# Computed substitutions in a nanobody against a phytoplasma cold shock domain-containing protein

The target is a cold shock domain-containing protein from Phytoplasma, and the binder is a nanobody. Every structure and every outcome below was computed by a model; none was measured in an experiment.

Target sequence: MEKQTKVKWQGTTKWFNTQKSFGFIKGATPIGEIPTSEIAEQFGVDASEIDQLVDKRVKEEDDLFCHANNIIQGNTKPLPGHYQNSRYKKLEENDKVEFFIKLVNGREQACFIVLV

Starting nanobody: QVQLVESGGGLVQAGGSLRLSCAASGSTSDIEFMGWYRQAPGKQRDFLAVISRSGSAYYADSVKGRFTISRDNAKNTAYLQMNSLKVEDTAVYYCAAIKSSNYNAYYWGQGTQVTVSS

Structure prediction before any mutation:
């Protein structure tokens, strides 16, 4: 039976390496249950992607892996050094984010990440 | 200063397997993450997998179930086992490292070519 809601989370970027395109979020805390129809509409995704979302952490104290490809709305500041292209999706330390959590090969990842 | 050297690339038929190795040398004691990326001609460098010193592995969706990352901390070496290879896996594969002392530091290898033929 399909679930009608999924848990939305908030947290803070611990660190993010823009050139390696990944980092970790700390302090993941549930902030509400969102109807799956609303998630599908907001992010333009189908039921199979929504079914991957989990409502509980594997370990609540662990930092949460995040990859640039899962950032919907990130920090738009230019990359340091010679990079002047704001197209790279990135986060910066202490950015506040909202997201959902999925499992990939048994490991938690943040997804549908939005900078707030 | 860290040097990364990839090996194990080559030509393989679709459906086959390859194992890549990345040996790290130099100031290696604080390498927290080792990872694998690839870049096909005309495309951006794509994340494949990364593994922490403690053995926690994280994968891109595109390779889940087919690729396995591992590392041997005593040898300062990371491995990428690639199974069920497809023509679209053809690319230069790059090793990467991140030190715990500076998560913004970039260490890349020179790359190893993997060519998958049908």

Residues are numbered sequentially along each chain shown, not by an antibody scheme.

## The site and the starting interface

Cold shock domains are small β-barrels that typically bind single-stranded nucleic acids. The modelled site offered aromatic side chains (Trp15, Phe22, Phe24, Phe65) beside basic ones (Lys20, Lys102, Arg107).

In the starting nanobody, Phe33 of CDR1 lay against target Trp15, Phe22 and Phe24. From CDR2, Val50 met Phe22, Tyr58 covered Phe24, Phe65 and Arg107, and Tyr59 packed on Asn105 while its backbone hydrogen-bonded to Gln109. In CDR3, Ile98 sat among Asn17, Lys20 and Phe22, Tyr103 packed on Trp15 with a backbone hydrogen bond to Asn17, and Tyr106 touched Gln19. Framework residues framed the site: Tyr37 and Trp108 at Lys20, Phe47 at Phe65 and His67, Lys64 at Val104 and Asn105, and Asp61 in a salt bridge with Lys102.

## Gly55Ala

This CDR2 mutation added a methyl group where the binder only grazed target Arg107. Predicted consequence of Gly55Ala: preserved binding, and the parent was kept. Ala55 still only grazed Arg107, so the small addition probably gained no useful surface.

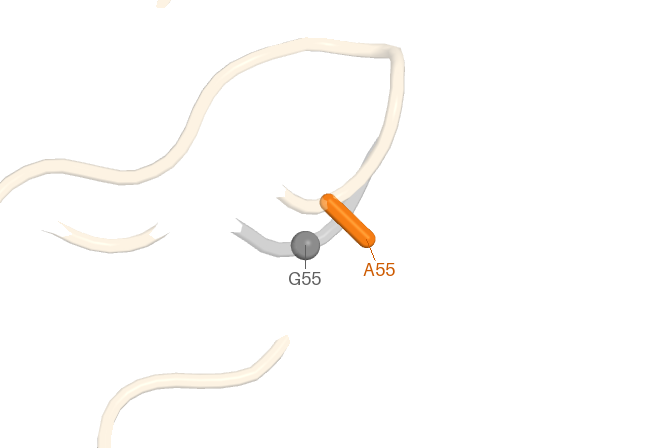
Gly55Ala, with the old side chain in gray and the new one in orange; target residues are blue in these close-ups, but none lies near enough to be drawn here. These views use one predicted model apiece and draw its polar contacts as dashes; a bond that most other predictions lack is treated as absent in the text.

## Tyr58Trp

Tyr58, in CDR2, packed on target Phe24, Phe65 and Arg107. If Tyr58Trp is tested, it should come out level with the parent, which stayed in place. Trp58 kept both phenylalanines, lost its packing on Arg107 and gained a side-chain hydrogen bond to the backbone of Glu108. One large aromatic ring probably substituted adequately for another.

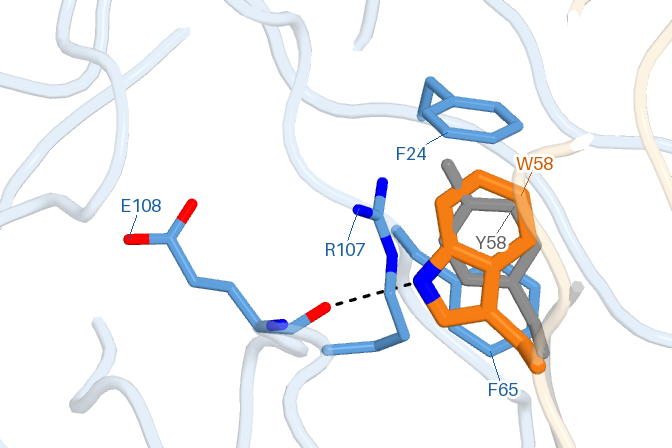
Tyr58Trp beside target Phe24, Phe65, Arg107 and Glu108.

## Ser56Asn with Lys99Asp

Ser56, in CDR2, brushed target Arg107, while Lys99, in CDR3, had no steady partner. Bearing both substitutions, the binder was predicted to bind the target more strongly, and this design became the parent. Asn56 hydrogen-bonded to Arg107 and packed on it; Asp99 still touched nothing steadily, and Tyr106 now also packed on Lys20. The longer, polar Asn56 plausibly suited Arg107, but the two mutations were not separated.

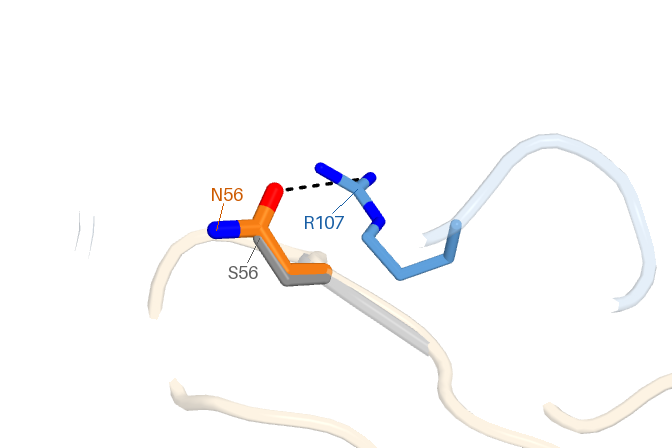
Ser56Asn beside target Arg107.

## Ile98Pro

Ile98, in CDR3, packed on target Asn17, Lys20 and Phe22. Predicted consequence of Ile98Pro: much weakened binding; the parent was retained. The model gave no trustworthy placement for Pro98, so its contacts cannot be read. Proline is smaller than isoleucine and restricts the backbone, and either property could have disturbed this loop.

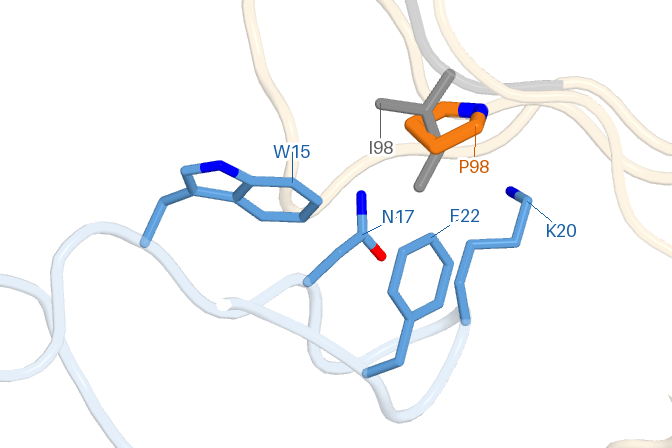
Ile98Pro, laid onto the earlier design's pose, beside target Trp15, Asn17, Lys20 and Phe22.

## Tyr59His

Tyr59, in CDR2, packed on target Asn105, and its backbone hydrogen-bonded to Gln109. If Tyr59His is tested, it should come out far behind the parent, which was not replaced. His59 was not placed reliably either. A smaller, more polar ring probably fills this position less well than tyrosine.

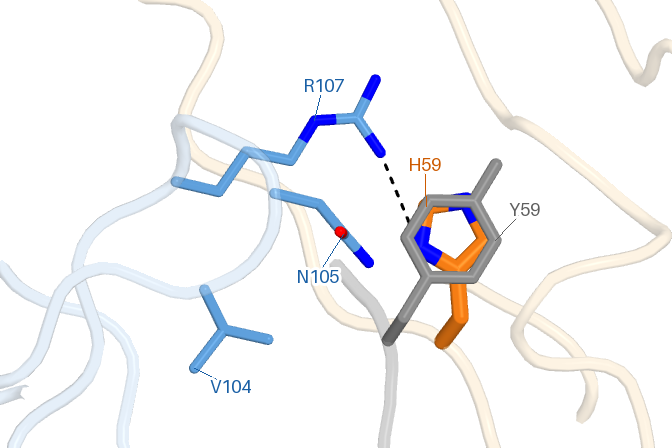
Tyr59His beside target Val104, Asn105 and Arg107.

## Tyr106Phe

Tyr106, in CDR3, packed on target Gln19 and Lys20; this mutation removed only its hydroxyl. Bearing the Tyr106Phe substitution, the binder was predicted to bind the target less strongly, and the parent stood. Phe106 packed on the same two residues, so the contacts do not explain the loss.

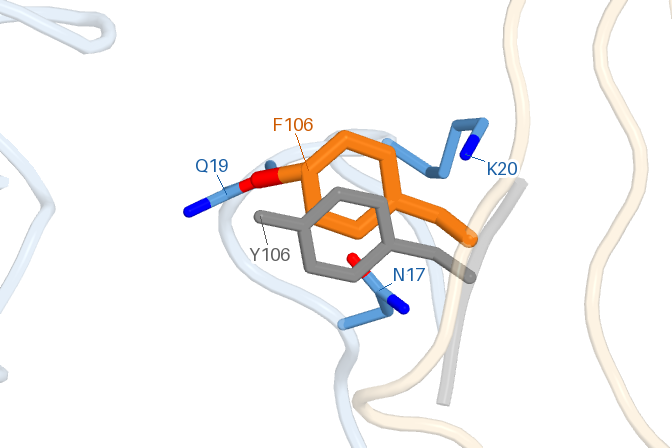
Tyr106Phe beside target Asn17, Gln19 and Lys20.

## Tyr106Gly

The same tyrosine, packed on target Gln19 and Lys20, was here cut back to a residue with no side chain. Predicted consequence of Tyr106Gly: greatly strengthened binding, making this design the new parent, with Asn56 and Asp99 retained. Gly106 merely brushed Lys20, but the backbone of neighboring Ala105 now hydrogen-bonded to Asn17. Removing the bulky ring may have let the loop sit closer to the target.

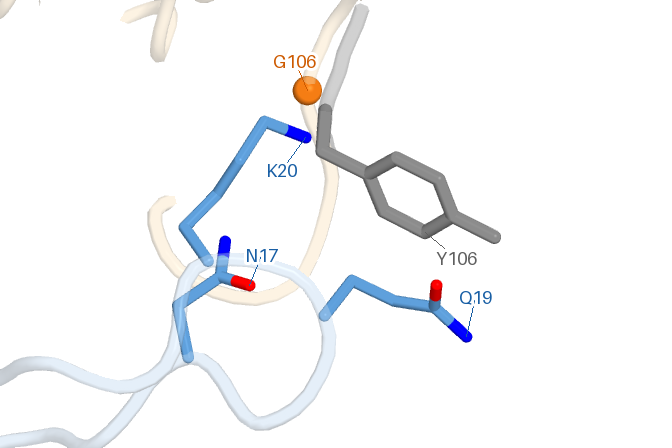
Tyr106Gly beside target Asn17, Gln19 and Lys20.

## Phe33Trp with Tyr58Leu

Phe33, in CDR1, packed on target Trp15, Phe22 and Phe24; Tyr58, in CDR2, packed on Phe24, Phe65 and Arg107. If this pair is tested, it should come out far behind the parent, which was kept. Trp33 and Leu58 each touched the same residues as before, but Asn56 lost its packing on Arg107. Replacing an aromatic ring with an aliphatic chain at 58 may have contributed, though the pair does not show which mutation mattered.

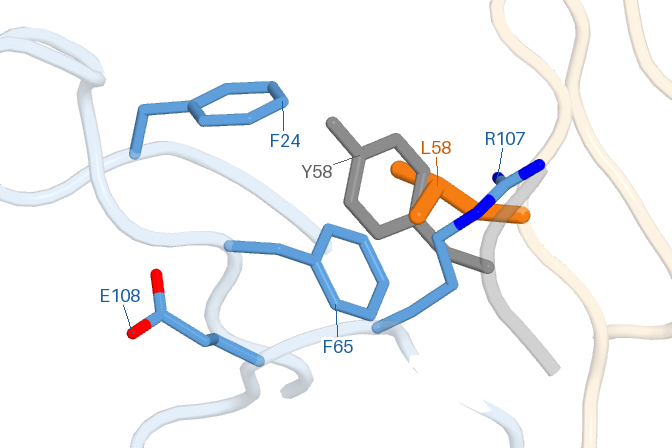
Tyr58Leu beside target Phe24, Phe65, Arg107 and Glu108.

## Ala97Val with Tyr103Glu

In CDR3, Ala97 skimmed target Lys20, while Tyr103 packed on Trp15 and made a backbone hydrogen bond to Asn17. Bearing both substitutions, the binder was predicted to bind the target less strongly, so the parent remained. Val97 changed little, but Glu103 had no steady contact. Ile98 also lost Trp15, and Ala105 lost its backbone hydrogen bond to Asn17. A charged side chain is probably a poor replacement for an aromatic one against Trp15, although Ala97Val was not tested separately.

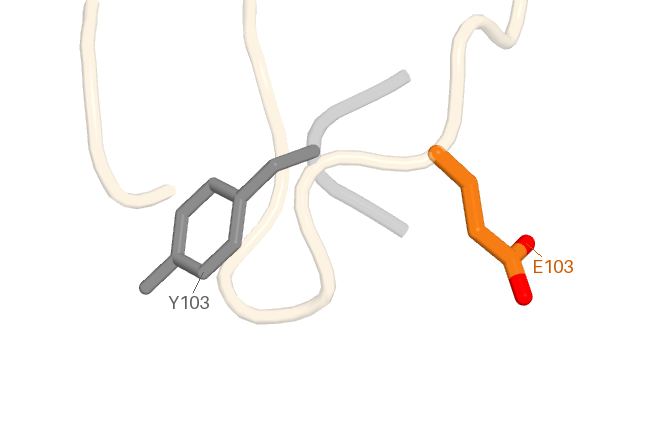
Tyr103Glu, with the old binder laid onto the new pose; no target residue lies near enough to be drawn.

## Ala105Leu with Gly106Leu

Ala105 made a backbone hydrogen bond to target Asn17, and Gly106 lightly touched Lys20. Predicted consequence of Ala105Leu with Gly106Leu: greatly weakened binding, and the parent was unchanged. Leu105 found no steady contact, while Leu106 packed on Gln19 and Lys20. The added bulk probably disturbed this part of CDR3, but the two leucines cannot be judged apart.

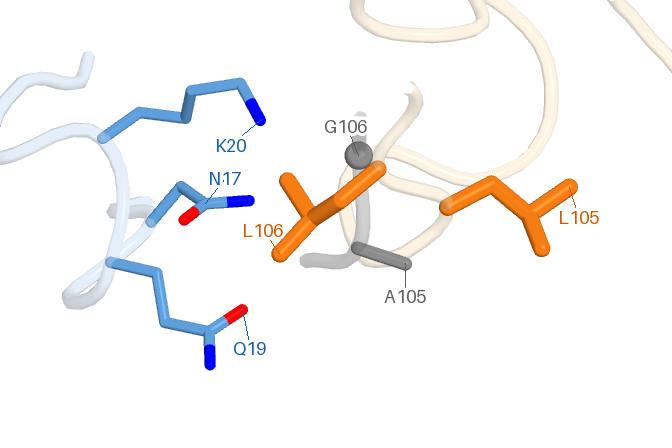
Ala105Leu and Gly106Leu beside target Asn17, Gln19 and Lys20.

## Tyr58Ile

Tyr58 again packed on target Phe24, Phe65 and Arg107. If Tyr58Ile is tested, it should come out far behind the parent, which was carried on. Ile58 kept only Phe65, and the neighboring Tyr59 lost its backbone hydrogen bond to Gln109. A shorter side chain without an aromatic ring probably covers too little of this patch.

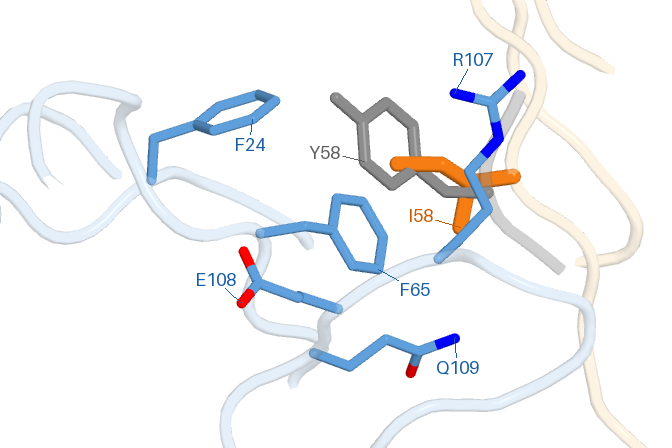
Tyr58Ile beside target Phe24, Phe65, Arg107, Glu108 and Gln109.

## Ala97Leu with Ile98Arg

Ala97 grazed target Lys20; Ile98, in this parent, packed on Trp15, Asn17, Lys20 and Phe22. Bearing both substitutions, the binder was predicted to bind the target far less strongly, and the parent held. Neither new residue was positioned with confidence. Placing a positive charge near Lys20 and among aromatic residues is a likely problem, though Ala97Leu may also have contributed.

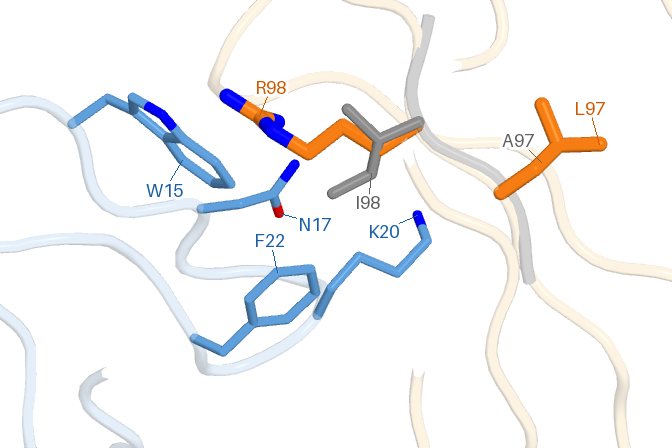
Ala97Leu and Ile98Arg, laid onto the earlier design's pose, beside target Trp15, Asn17, Lys20 and Phe22.

## Ala57Gln with Ile98Lys

Ala57, in CDR2, lightly touched target Arg107, and Ile98 held its four contacts at Trp15, Asn17, Lys20 and Phe22. Predicted consequence of Ala57Gln with Ile98Lys: greatly weakened binding, so the parent was not displaced. The modelled positions of Gln57 and Lys98 were both unreliable. Lysine would again bring positive charge toward Lys20, but the share due to Ala57Gln is unknown.

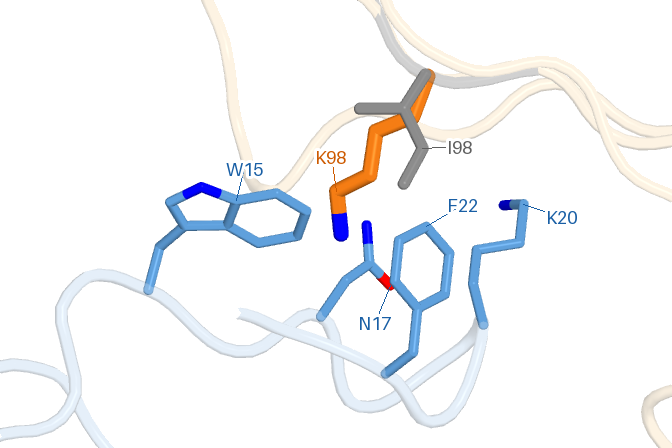
Ile98Lys, laid onto the earlier design's pose, beside target Trp15, Asn17, Lys20 and Phe22.

## Ile98Ala

Here Ile98, with the same four target contacts, was shortened on its own. If Ile98Ala is tested, it should come out far behind the parent, which was left as it was. Ala98 only grazed Asn17, and the backbone hydrogen bond from Ala105 to Asn17 disappeared. The small methyl group probably left much of the hydrophobic contact unfilled.

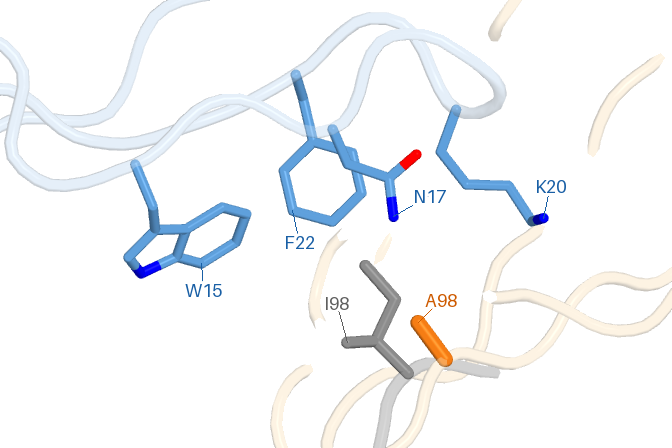
Ile98Ala beside target Trp15, Asn17, Lys20 and Phe22.

## Asn104Asp with Gly106Leu

Asn104, in CDR3, skimmed target Phe16 and Asn17, and Gly106 skimmed Lys20. Bearing both substitutions, the binder was predicted to bind the target far less strongly; the parent was kept. Asp104 touched the same residues as before, and Leu106 packed on Gln19. The backbone hydrogen bond of Ala105 moved from Asn17 to Lys20. Bulk at 106 may have shifted the loop, but the new charge at 104 was not ruled out.

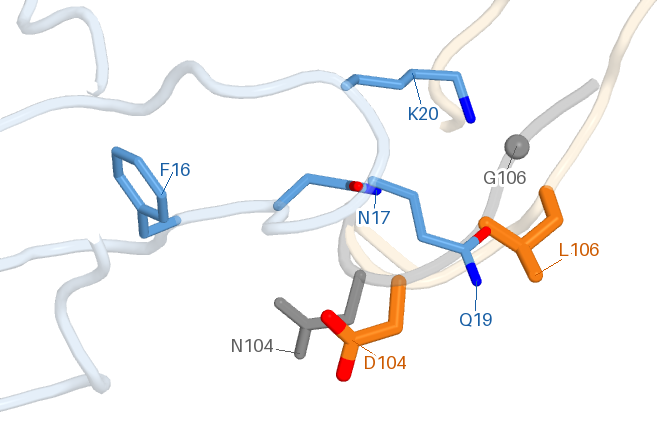
Asn104Asp and Gly106Leu beside target Phe16, Asn17, Gln19 and Lys20.

## Tyr58His

Tyr58 still covered target Phe24, Phe65 and Arg107. Predicted consequence of Tyr58His: weakened binding, leaving the parent in place. His58 packed only on Phe65. Its ring is aromatic but smaller and more polar, which probably explains the lost coverage.

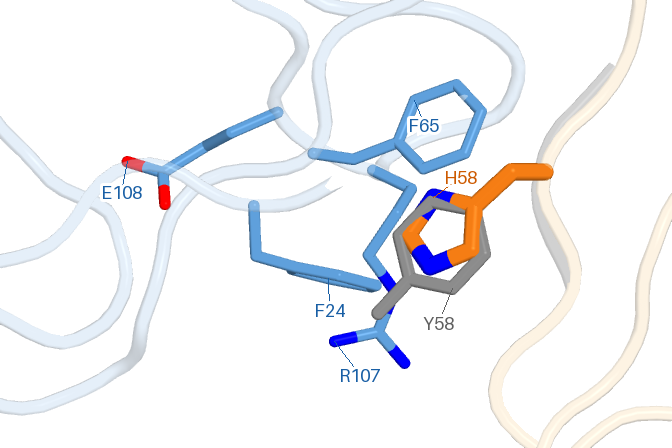
Tyr58His beside target Phe24, Phe65, Arg107 and Glu108.

## Tyr58Trp in the later parent

Tryptophan was placed at 58 again, now alongside Asn56, Asp99 and Gly106, replacing the tyrosine at target Phe24, Phe65 and Arg107. If this Tyr58Trp design is tested, it should come out level with the parent, which was retained. Trp58 packed on all three residues, consistent with a large aromatic ring being what this position needs.

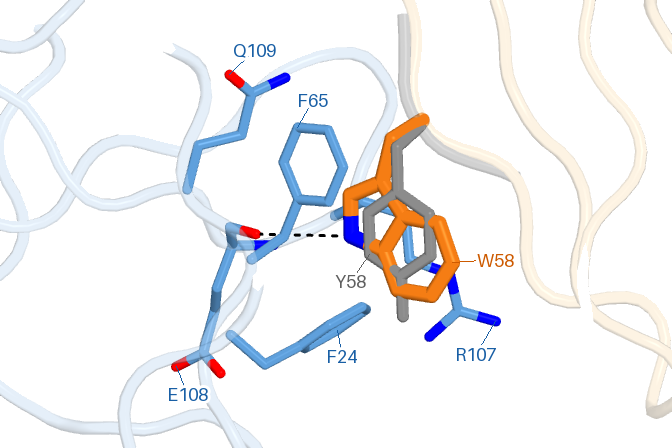
Tyr58Trp in the later parent, beside target Phe24, Phe65, Arg107, Glu108 and Gln109.

## Tyr103Phe with Gly106Tyr

Tyr103 packed on target Trp15 and made a backbone hydrogen bond to Asn17, while Gly106 brushed Lys20. Bearing both substitutions, the binder was predicted to bind the target far less strongly, and the parent stayed. Neither Phe103 nor Tyr106 was confidently placed. Restoring bulk at 106 is a plausible cause, but the effect of Tyr103Phe was not isolated.

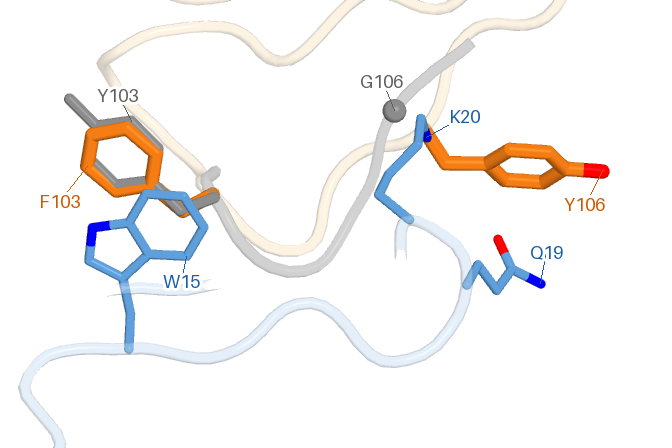
Tyr103Phe and Gly106Tyr beside target Trp15, Gln19 and Lys20.

## The final design

The best design overall carried Ser56Asn, Lys99Asp and Tyr106Gly, and was predicted to bind far more strongly than the starting nanobody.

Final nanobody: QVQLVESGGGLVQAGGSLRLSCAASGSTSDIEFMGWYRQAPGKQRDFLAVISRSGNAYYADSVKGRFTISRDNAKNTAYLQMNSLKVEDTAVYYCAAIDSSNYNAGYWGQGTQVTVSS

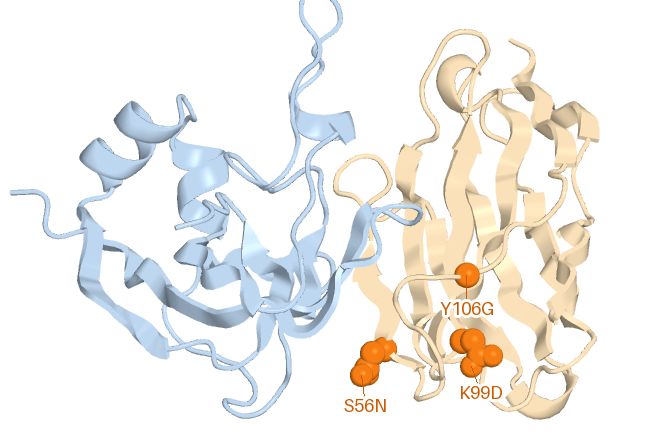
The whole final complex, with the target in pale blue, the binder in pale orange and the side chains that differ from the start as orange spheres.

## What this target wants from a binder

The predictions favor a hydrophobic core flanked by polar contacts. Binder position 98 appears central: isoleucine fits among target Trp15, Asn17, Lys20 and Phe22, and alanine or proline alone cost much. Arginine and lysine also fared badly there, though each came with a second mutation.

Position 58 favors a large aromatic side chain over Phe24 and Phe65. Tyrosine and tryptophan were interchangeable, histidine was weaker and isoleucine much weaker; leucine was tried only alongside Phe33Trp. Tyrosine is also favored at 59, where histidine was the only alternative tried.

At 106, glycine is preferred to tyrosine, and phenylalanine was no improvement on tyrosine. Leucine there appeared only in poor combinations, so bulk is best avoided, with some doubt. Tyr103 is worth keeping against Trp15, although its replacements were never tested alone.

Asn56 is a reasonable partner for Arg107, but its benefit was not separated from that of Asp99, which touched nothing steadily. Phe33, beside Trp15, Phe22 and Phe24, and Asp61, paired with Lys102, look useful from their modelled contacts; the first was changed only in a pair and the second never.